# Redesigning a nanobody against a Roadblock/LAMTOR2 domain

The surface covered by this nanobody consists of an exposed strand, the loop leading into it and nearby helices, with nonpolar patches lying among charged side chains. It belongs to a Roadblock/LAMTOR2 domain-containing protein from Parachela.

Target sequence: MAEELKRSIQEVMKATPGVRGVVIGDRDGVPILRVHDETVPETAFRPGFLSSVGFATDQASKLGHGKARHIISIHERHQMIHFQMDPLILTVIADADANTGILLSLDKELSDVMEAVRIAVQ

Starting nanobody: QVQLVESGGGLVQAGGSLRLSCAASGFTSIPDYMYWYRQAPGKEREWVAAINDDSSDTEYADSVKGRFTISRDNAKNTVYLQMNSLKPEDTAVYYCYVLEWIMYWGQGTQVTVSA

The two are predicted to dock like this:
């Protein structure tokens, strides 16, 4: 089962140009799993950073536009999309110049993986 | 089989010190990063400290910076947390955590700091 999840994530990453990493965490920002290449710095997995995503999502949901569905941050080398898939957070790490619109479909492409992880941790 | 086993917890007065250990076994190679987390009653788990494989990169939560020191002995596959100047707020179960591609947790060790 665990190796099957890893392989499924790797296949989606391989099929999606510019994706460098996938992290699945809980709502407290604690990582459950990660699949990435060597270009993703270890700091991307530090608990202090990932817990900030949960806080940011909560604040964004208070702006009067309903619950935030995802957060996108674009930086010099990478962009990140954090999908809210309660009780999990799916984080996609990609090249800064990757097509953001294509990346936004990855919650659907990984929905079976996310369901399997949700069941395993509950 | 992968195991993380914490030890060294106990009851200590405020201002005192404790040293926690986490023995790792069953990994195919030494873990790159090892972490300490803690969880107080009724609160979420919080990160405390991190150390990489050669100890060149250490990091601490602001609440423990200057009081706690993380170290590791790769010959023993063991990580340590030296806790000095302990406060009642440090009372928690302390957990060892490793993230390879998937997470591993220890069973936890109780630290209780009395006023």
């Amino acid at each position: 089962m665990a190796e099957e999840l890893k392989r499924s994530i790797q296949e989606v990453m391989k099929a999606t140009p510019g994706v460098r990493g996938v992290v699945i965490g809980d709502r407290d920002g604690v990582p459950i799993l990660r699949v990435h290449d060597e270009t993703v710095p270890e700091t991307a997995f530090r608990p202090g950073f990932l817990s900030s995503v949960g806080f940011a999502t909560d604040q964004a949901s208070k702006l009067g536009h309903g619950k935030a569905r995802h957060i996108i941050s674009i930086h010099e080398r990478h962009q990140m999309i954090h999908f809210q898939m309660d009780p999990l957070i799916l984080t996609v790490i990609a090249d800064a110049d990757a097509n953001t619109g294509i990346l936004l479909s990855l919650d659907k492409e990984l929905s079976d993986v996310m369901e399997a992880v949700r069941i395993a941790v509950q | 089989q992968v195991q993380l086993v914490e030890s060294g917890g106990g009851l200590v007065q405020a201002g005192g010190s404790l040293r926690l250990s986490c023995a790792a076994s069953g990994f195919t190679s030494i873990p790159d990063y090892m972490y300490w987390y803690r969880q107080a009653p009724g609160k979420e788990r919080e990160w405390v400290a991190a150390i990489n494989d050669d100890s060149s990169d250490t990091e601490y939560a602001d609440s423990v910076k200057g009081r706690f020191t993380i170290s590791r002995d790769n010959a023993k596959n063991t990580v340590y947390l030296q806790m000095n100047s302990l406060k009642p707020e440090d009372t928690a179960v302390y957990y060892c955590y490793v993230l390879e591609w998937i997470m591993y947790w220890g069973q936890g060790t109780q630290v209780t700091v009395s006023a």

Every structure here, and every gain, loss or tie, is a computed estimate rather than a measurement. Residues are numbered sequentially along each chain, not by an antibody scheme.

Initially, the binder's CDR3 loop pairs with the target strand at Ile32 and Arg34, while CDR1 and CDR2 face the target's Glu42, Arg46 and Pro47. Each mutant is made from, and compared with, the incumbent: the best design so far.

## Ile102Leu and Met103Ser

In CDR3, Ile102 grazes target Ile32 and Leu33, while Met103 packs against Ile32 and pairs with its backbone. The mutant ranks better and becomes the incumbent.

Leu102 packs on target Leu33, and binder Trp101 gains contact with target Val35. Ser103 keeps the pairing and adds a side-chain hydrogen bond to the Ile32 backbone. Both mutations may tighten the fit along the strand, but their contributions cannot be separated.

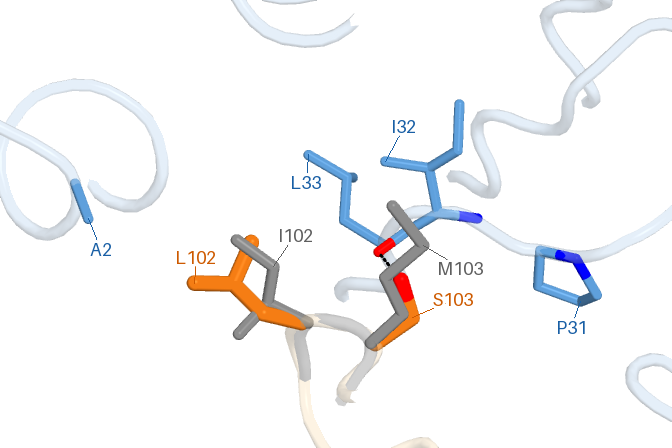
Ile102Leu and Met103Ser beside target Pro31, Ile32 and Leu33, with old side chains gray, new ones orange and target residues blue. These views use one predicted model apiece and draw its polar contacts as dashes; some don't hold up in repeat predictions, and the text doesn't count them.

## Tyr35Val

Tyr35, in CDR1, rests on target Pro47. With valine here, the design is more likely to bind, by the model, and the mutation is kept.

Valine still touches Pro47. Binder Ala50 and Trp47 now meet target Pro47 and Gly48, respectively, and binder Asp32 forms a salt bridge with target Arg34, although binder Glu59 loses its bridge to target Arg46. Removing the tyrosine probably lets the surrounding surfaces settle together.

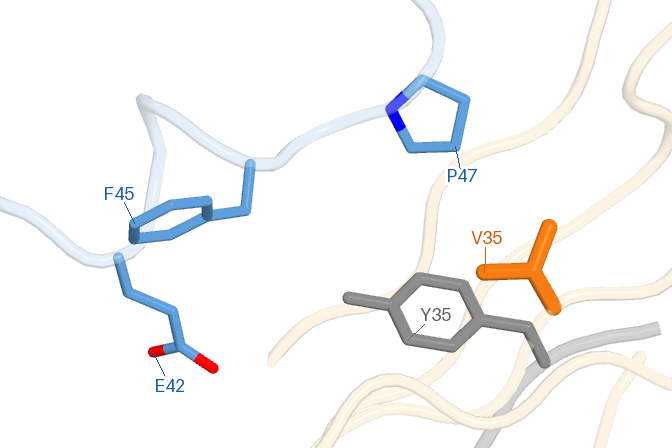
Tyr35Val with target Glu42, Phe45 and Pro47.

## Asp57Glu and Leu99Asp

Asp57, in CDR2, forms a salt bridge with target Arg46. Leu99, in CDR3, packs against target Pro31, Arg34 and Phe45. This mutant ranks far worse.

No reliable pose emerges. Burying a carboxylate in leucine's largely nonpolar site is a plausible cause, though the longer acid at 57 may contribute.

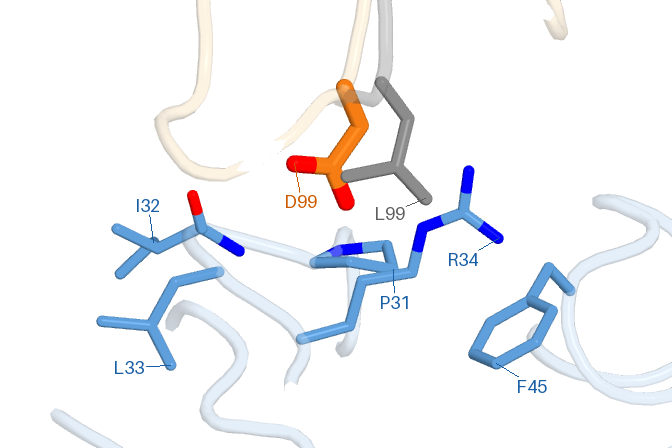
Leu99Asp laid onto the earlier design's pose, with target Pro31, Arg34 and Phe45.

## Pro31Leu and Ser103Arg

Binder Pro31 has no consistent target contact, whereas Ser103 hydrogen-bonds to the backbone of target Pro31 and Ile32. By the model, the mutant is much less likely to bind.

Neither new residue holds a contact. Binder Leu99 loses its backbone hydrogen bond to target Arg34, and binder Arg45 its salt bridges to target Asp26 and Asp28. Arginine may disrupt the strand pairing, although replacing proline could also reshape CDR1.

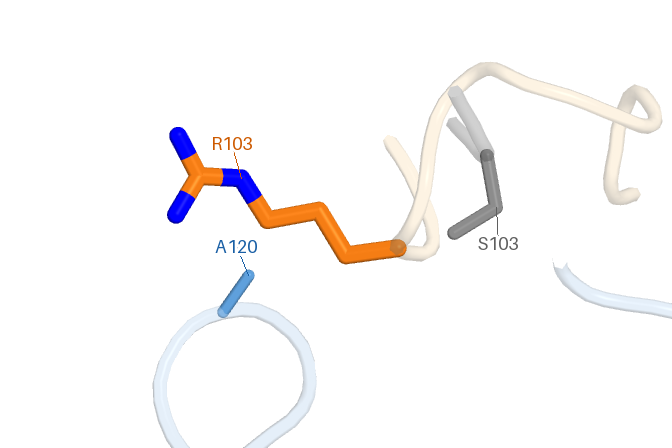
Ser103Arg near target Ala120, with the old binder laid onto the new pose.

## Glu100Asp

Binder Glu100 hydrogen-bonds to target Arg34 through its own backbone. Shortening the side chain leaves the ranking about the same, and the incumbent stays.

Asp100 makes the same bond, as expected of a contact that does not depend on side-chain length.

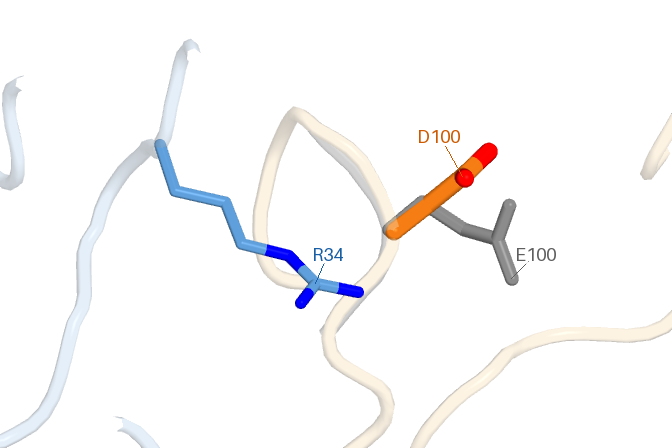
Glu100Asp with target Arg34.

## Val35Phe and Ala50Tyr

Binder Val35 and Ala50 both touch target Pro47. The doubly aromatic mutant roughly ties with the incumbent and is not adopted.

Both rings pack on Pro47, and Tyr50 also packs against and hydrogen-bonds to target Arg46. However, the salt bridges from binder Asp32 and Arg45 disappear. Gains and losses may cancel, and bulk is evidently not excluded here.

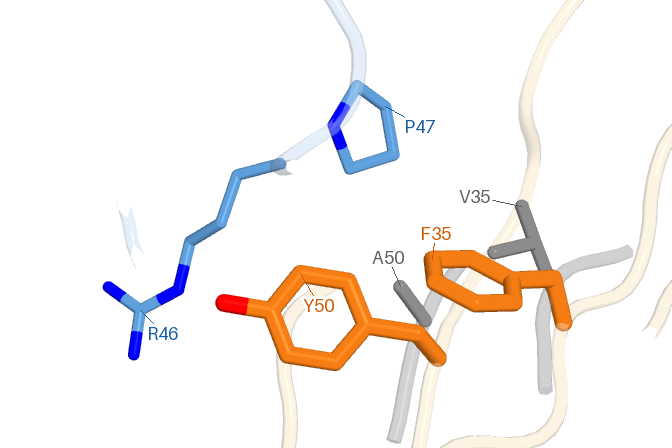
Val35Phe and Ala50Tyr with target Arg46 and Pro47.

## Val35Met and Leu102Tyr

Binder Val35 lies against target Pro47, and Leu102 against target Leu33. Replacing both gives a far worse ranking.

Met35 retains Pro47, and Tyr102 touches target Ile32 as well as Leu33. Yet binder Trp47, Ala50 and Glu59 lose contacts with target Pro47 and Gly48. Either mutation might shift the binder away from that patch.

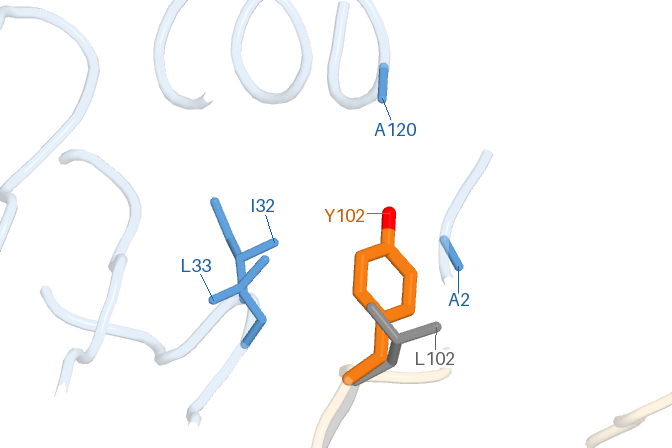
Leu102Tyr with target Ala2, Ile32, Leu33 and Ala120.

## Leu99Phe

Binder Leu99 sits among target Pro31, Arg34 and Phe45. Phenylalanine alone makes binding much less likely, by the model.

The complex has no dependable pose. Since the side chain remains nonpolar, the site probably selects for shape too, accommodating leucine but not a broad, rigid ring.

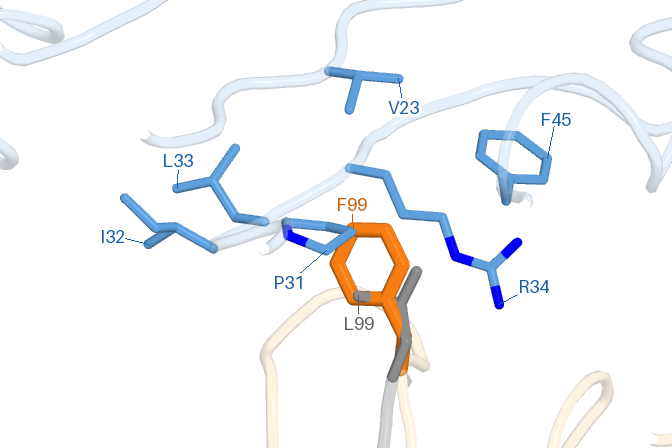
Leu99Phe with target Pro31, Arg34 and Phe45.

## Leu102Phe and Ser103Thr

Binder Leu102 contacts target Leu33, while the Ser103 hydroxyl reaches the backbone of target Pro31 and Ile32. The result ranks far below the incumbent.

Phe102 packs on Ile32 and Leu33. Thr103 preserves the backbone pairing but lacks serine's side-chain hydrogen bonds, and binder Leu99 leaves target Phe45. The added bulk at either position may displace CDR3.

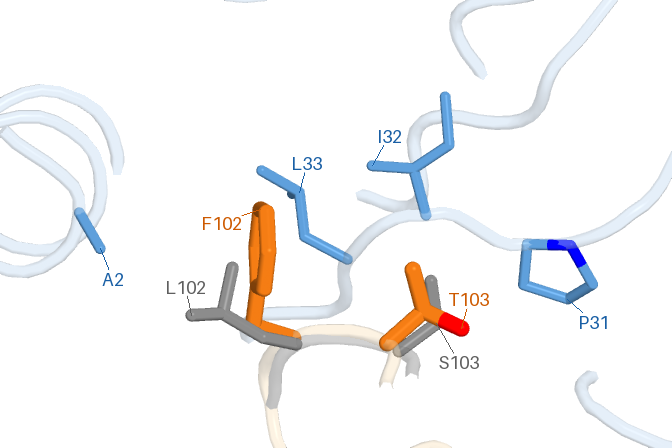
Leu102Phe and Ser103Thr with target Pro31, Ile32 and Leu33.

## Asp57Glu and Tyr97Ile

Binder Asp57 bridges to target Arg46. Tyr97 packs on target Val30 and hydrogen-bonds to the backbone of target Pro31. This pair also ranks far worse.

Glu57 keeps the salt bridge, but Ile97 only brushes Val30 and has no hydroxyl to offer. That points to the missing tyrosine, though neither mutation is tested alone.

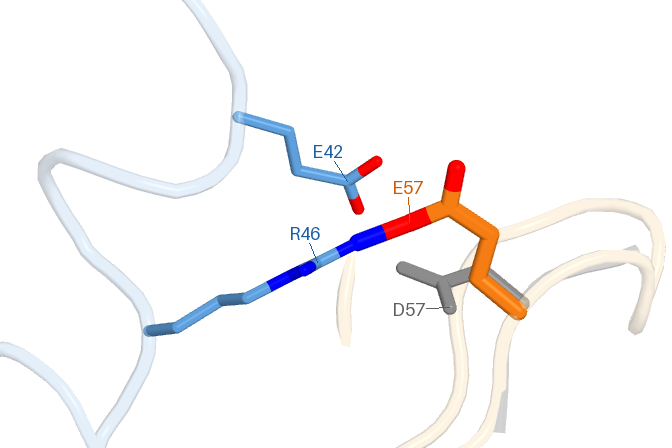
Asp57Glu with target Glu42 and Arg46.

## Tyr33Arg and Asp53Lys

Binder Tyr33 packs against target Glu42, while Asp53 has no persistent contact. The model finds this mutant more likely to bind, and it becomes the incumbent.

Arg33 forms a salt bridge with Glu42 and packs on target Arg46, to which binder Glu59 regains its bridge. Lys53 makes no steady contact. The new ion pair is the most direct explanation, but swapping an acid for a base at 53 could also ease repulsion from Glu42.

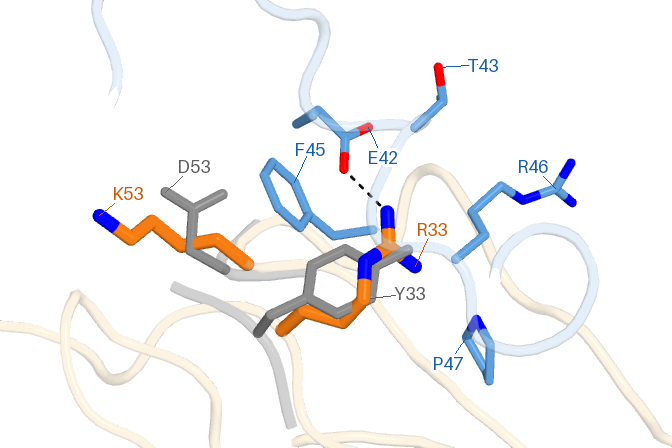
Tyr33Arg and Asp53Lys with target Glu42, Phe45 and Arg46.

## Arg33Lys and Ser103Pro

Binder Arg33 pairs with target Glu42, and Ser103 with the backbone of target Ile32. Predicted binding becomes much less likely.

The binder cannot be placed with confidence. Lysine preserves the charge, whereas proline lacks both the hydroxyl and the backbone NH used in strand pairing, making it the likelier cause.

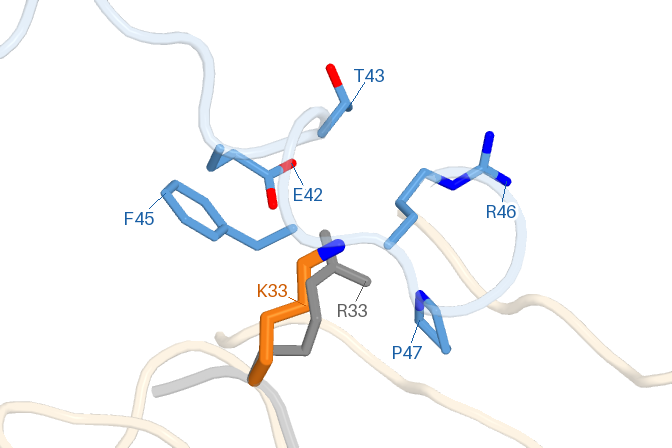
Arg33Lys laid onto the earlier design's pose, with target Glu42 and Arg46.

## Ala50Val

Binder Ala50 touches target Pro47. With valine, the design ranks worse.

Val50 keeps that contact, but binder Asp32 loses its bridge to target Arg34, and Glu59 its hydrogen bond to the target's Gly48 backbone. Tyrosine is tolerated here alongside Phe35, so size alone is an unlikely explanation; branching close to the backbone may be the difficulty.

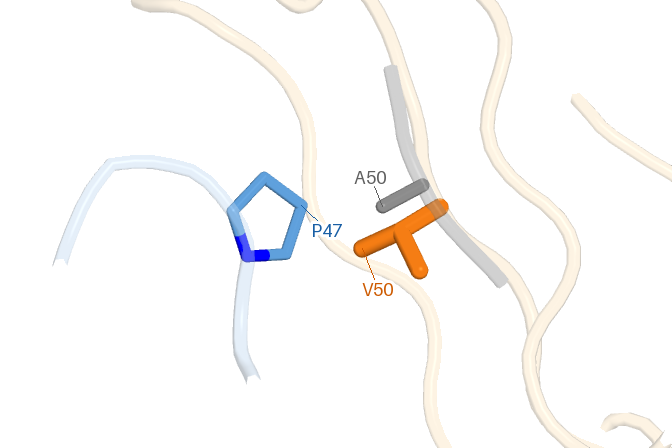
Ala50Val with target Pro47.

## Asp57Pro and Leu102Asn

Binder Asp57 packs against and bridges to target Arg46, and Leu102 rests on target Leu33. The mutant falls far behind in the ranking.

No trustworthy pose remains. Proline removes a complementary charge and asparagine a nonpolar contact, and either loss could matter.

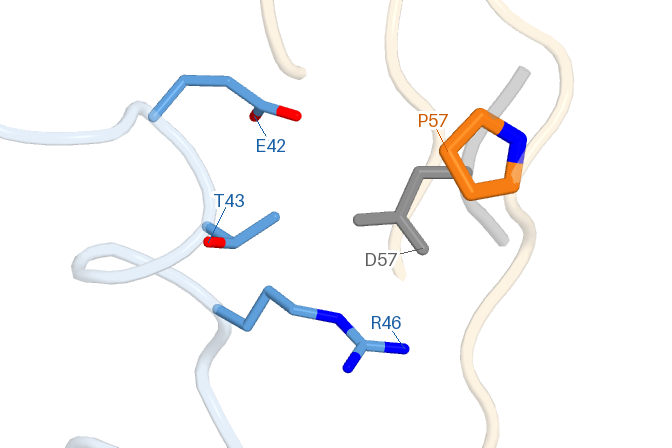
Asp57Pro laid onto the earlier design's pose, with target Glu42 and Arg46.

## Leu99Asp and Ser103Val

Binder Leu99 fills the site by target Pro31 and Phe45, while Ser103 bonds to the target strand. By the model, this combination is far less likely to bind.

Again the pose is unresolved, as in the earlier mutant containing Asp99. An acid in a nonpolar site probably costs much, and valine also removes serine's hydroxyl.

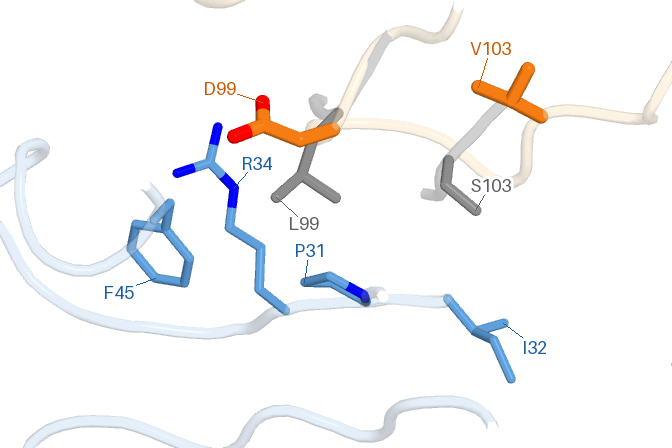
Leu99Asp and Ser103Val laid onto the earlier design's pose, with target Pro31, Ile32, Arg34 and Phe45.

## Asp57Trp and Thr58Asp

Binder Asp57 forms its salt bridge with target Arg46, which Thr58 only skims. The mutant ranks far worse.

Neither replacement maintains a target contact, and binder Glu59 loses its hydrogen bond to target Gly48. Losing the ion pair may loosen CDR2, though the two mutations cannot be judged separately.

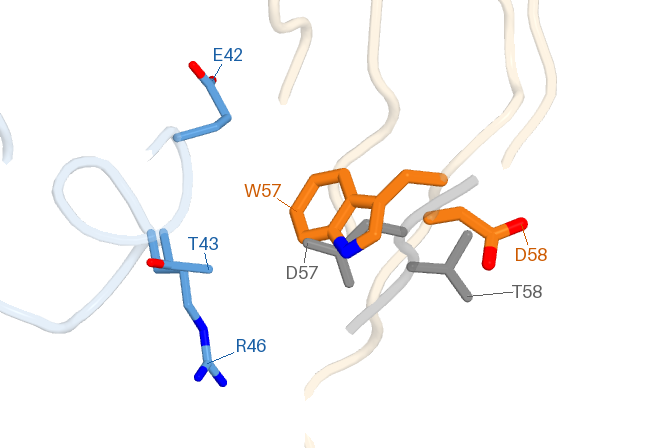
Asp57Trp and Thr58Asp with target Glu42, Thr43 and Arg46.

## The resulting design

The best design carries Tyr33Arg, Tyr35Val, Asp53Lys, Ile102Leu and Met103Ser. It ranks far better than the start, and its interface is confidently predicted.

Final nanobody: QVQLVESGGGLVQAGGSLRLSCAASGFTSIPDRMVWYRQAPGKEREWVAAINKDSSDTEYADSVKGRFTISRDNAKNTVYLQMNSLKPEDTAVYYCYVLEWLSYWGQGTQVTVSA

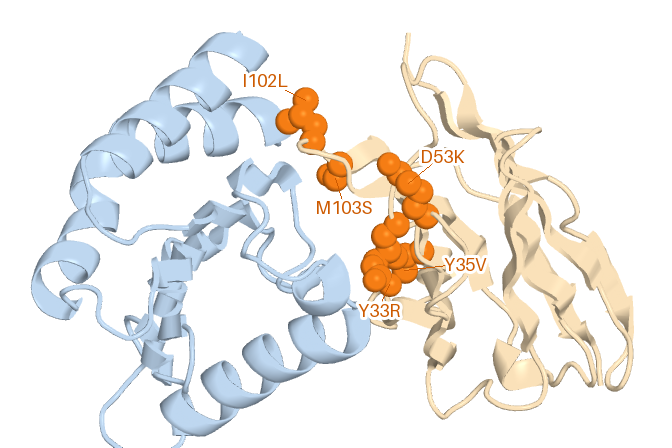
The final complex, with the target pale blue, the binder pale orange and side chains that differ from the start as orange spheres.

## What this target wants

The predictions favor a CDR3 paired closely with the target strand from Ile32 to Arg34. On the binder, this means leucine at 99 against target Pro31 and Phe45, Trp101 and Leu102 over target Leu33, and a small hydroxyl-bearing serine at 103. Tyr97 adds packing on target Val30 and a hydrogen bond to the target backbone. Position 100 accepts either acid.

Elsewhere, they favor complementary charges: binder Arg33 for target Glu42, Asp57 and Glu59 for Arg46, Asp32 for Arg34, and Arg45 for Asp26 and Asp28. Binder Val35 and Ala50 suit target Pro47, although a phenylalanine and tyrosine pair does about as well.

The clearest things to avoid are phenylalanine at binder position 99 and valine at 50, each unfavorable on its own. Mutants with aspartate at 99, a ring or asparagine at 102, or a replacement for Asp57, Tyr97 or Ser103 also rank poorly, but that evidence comes from paired mutations.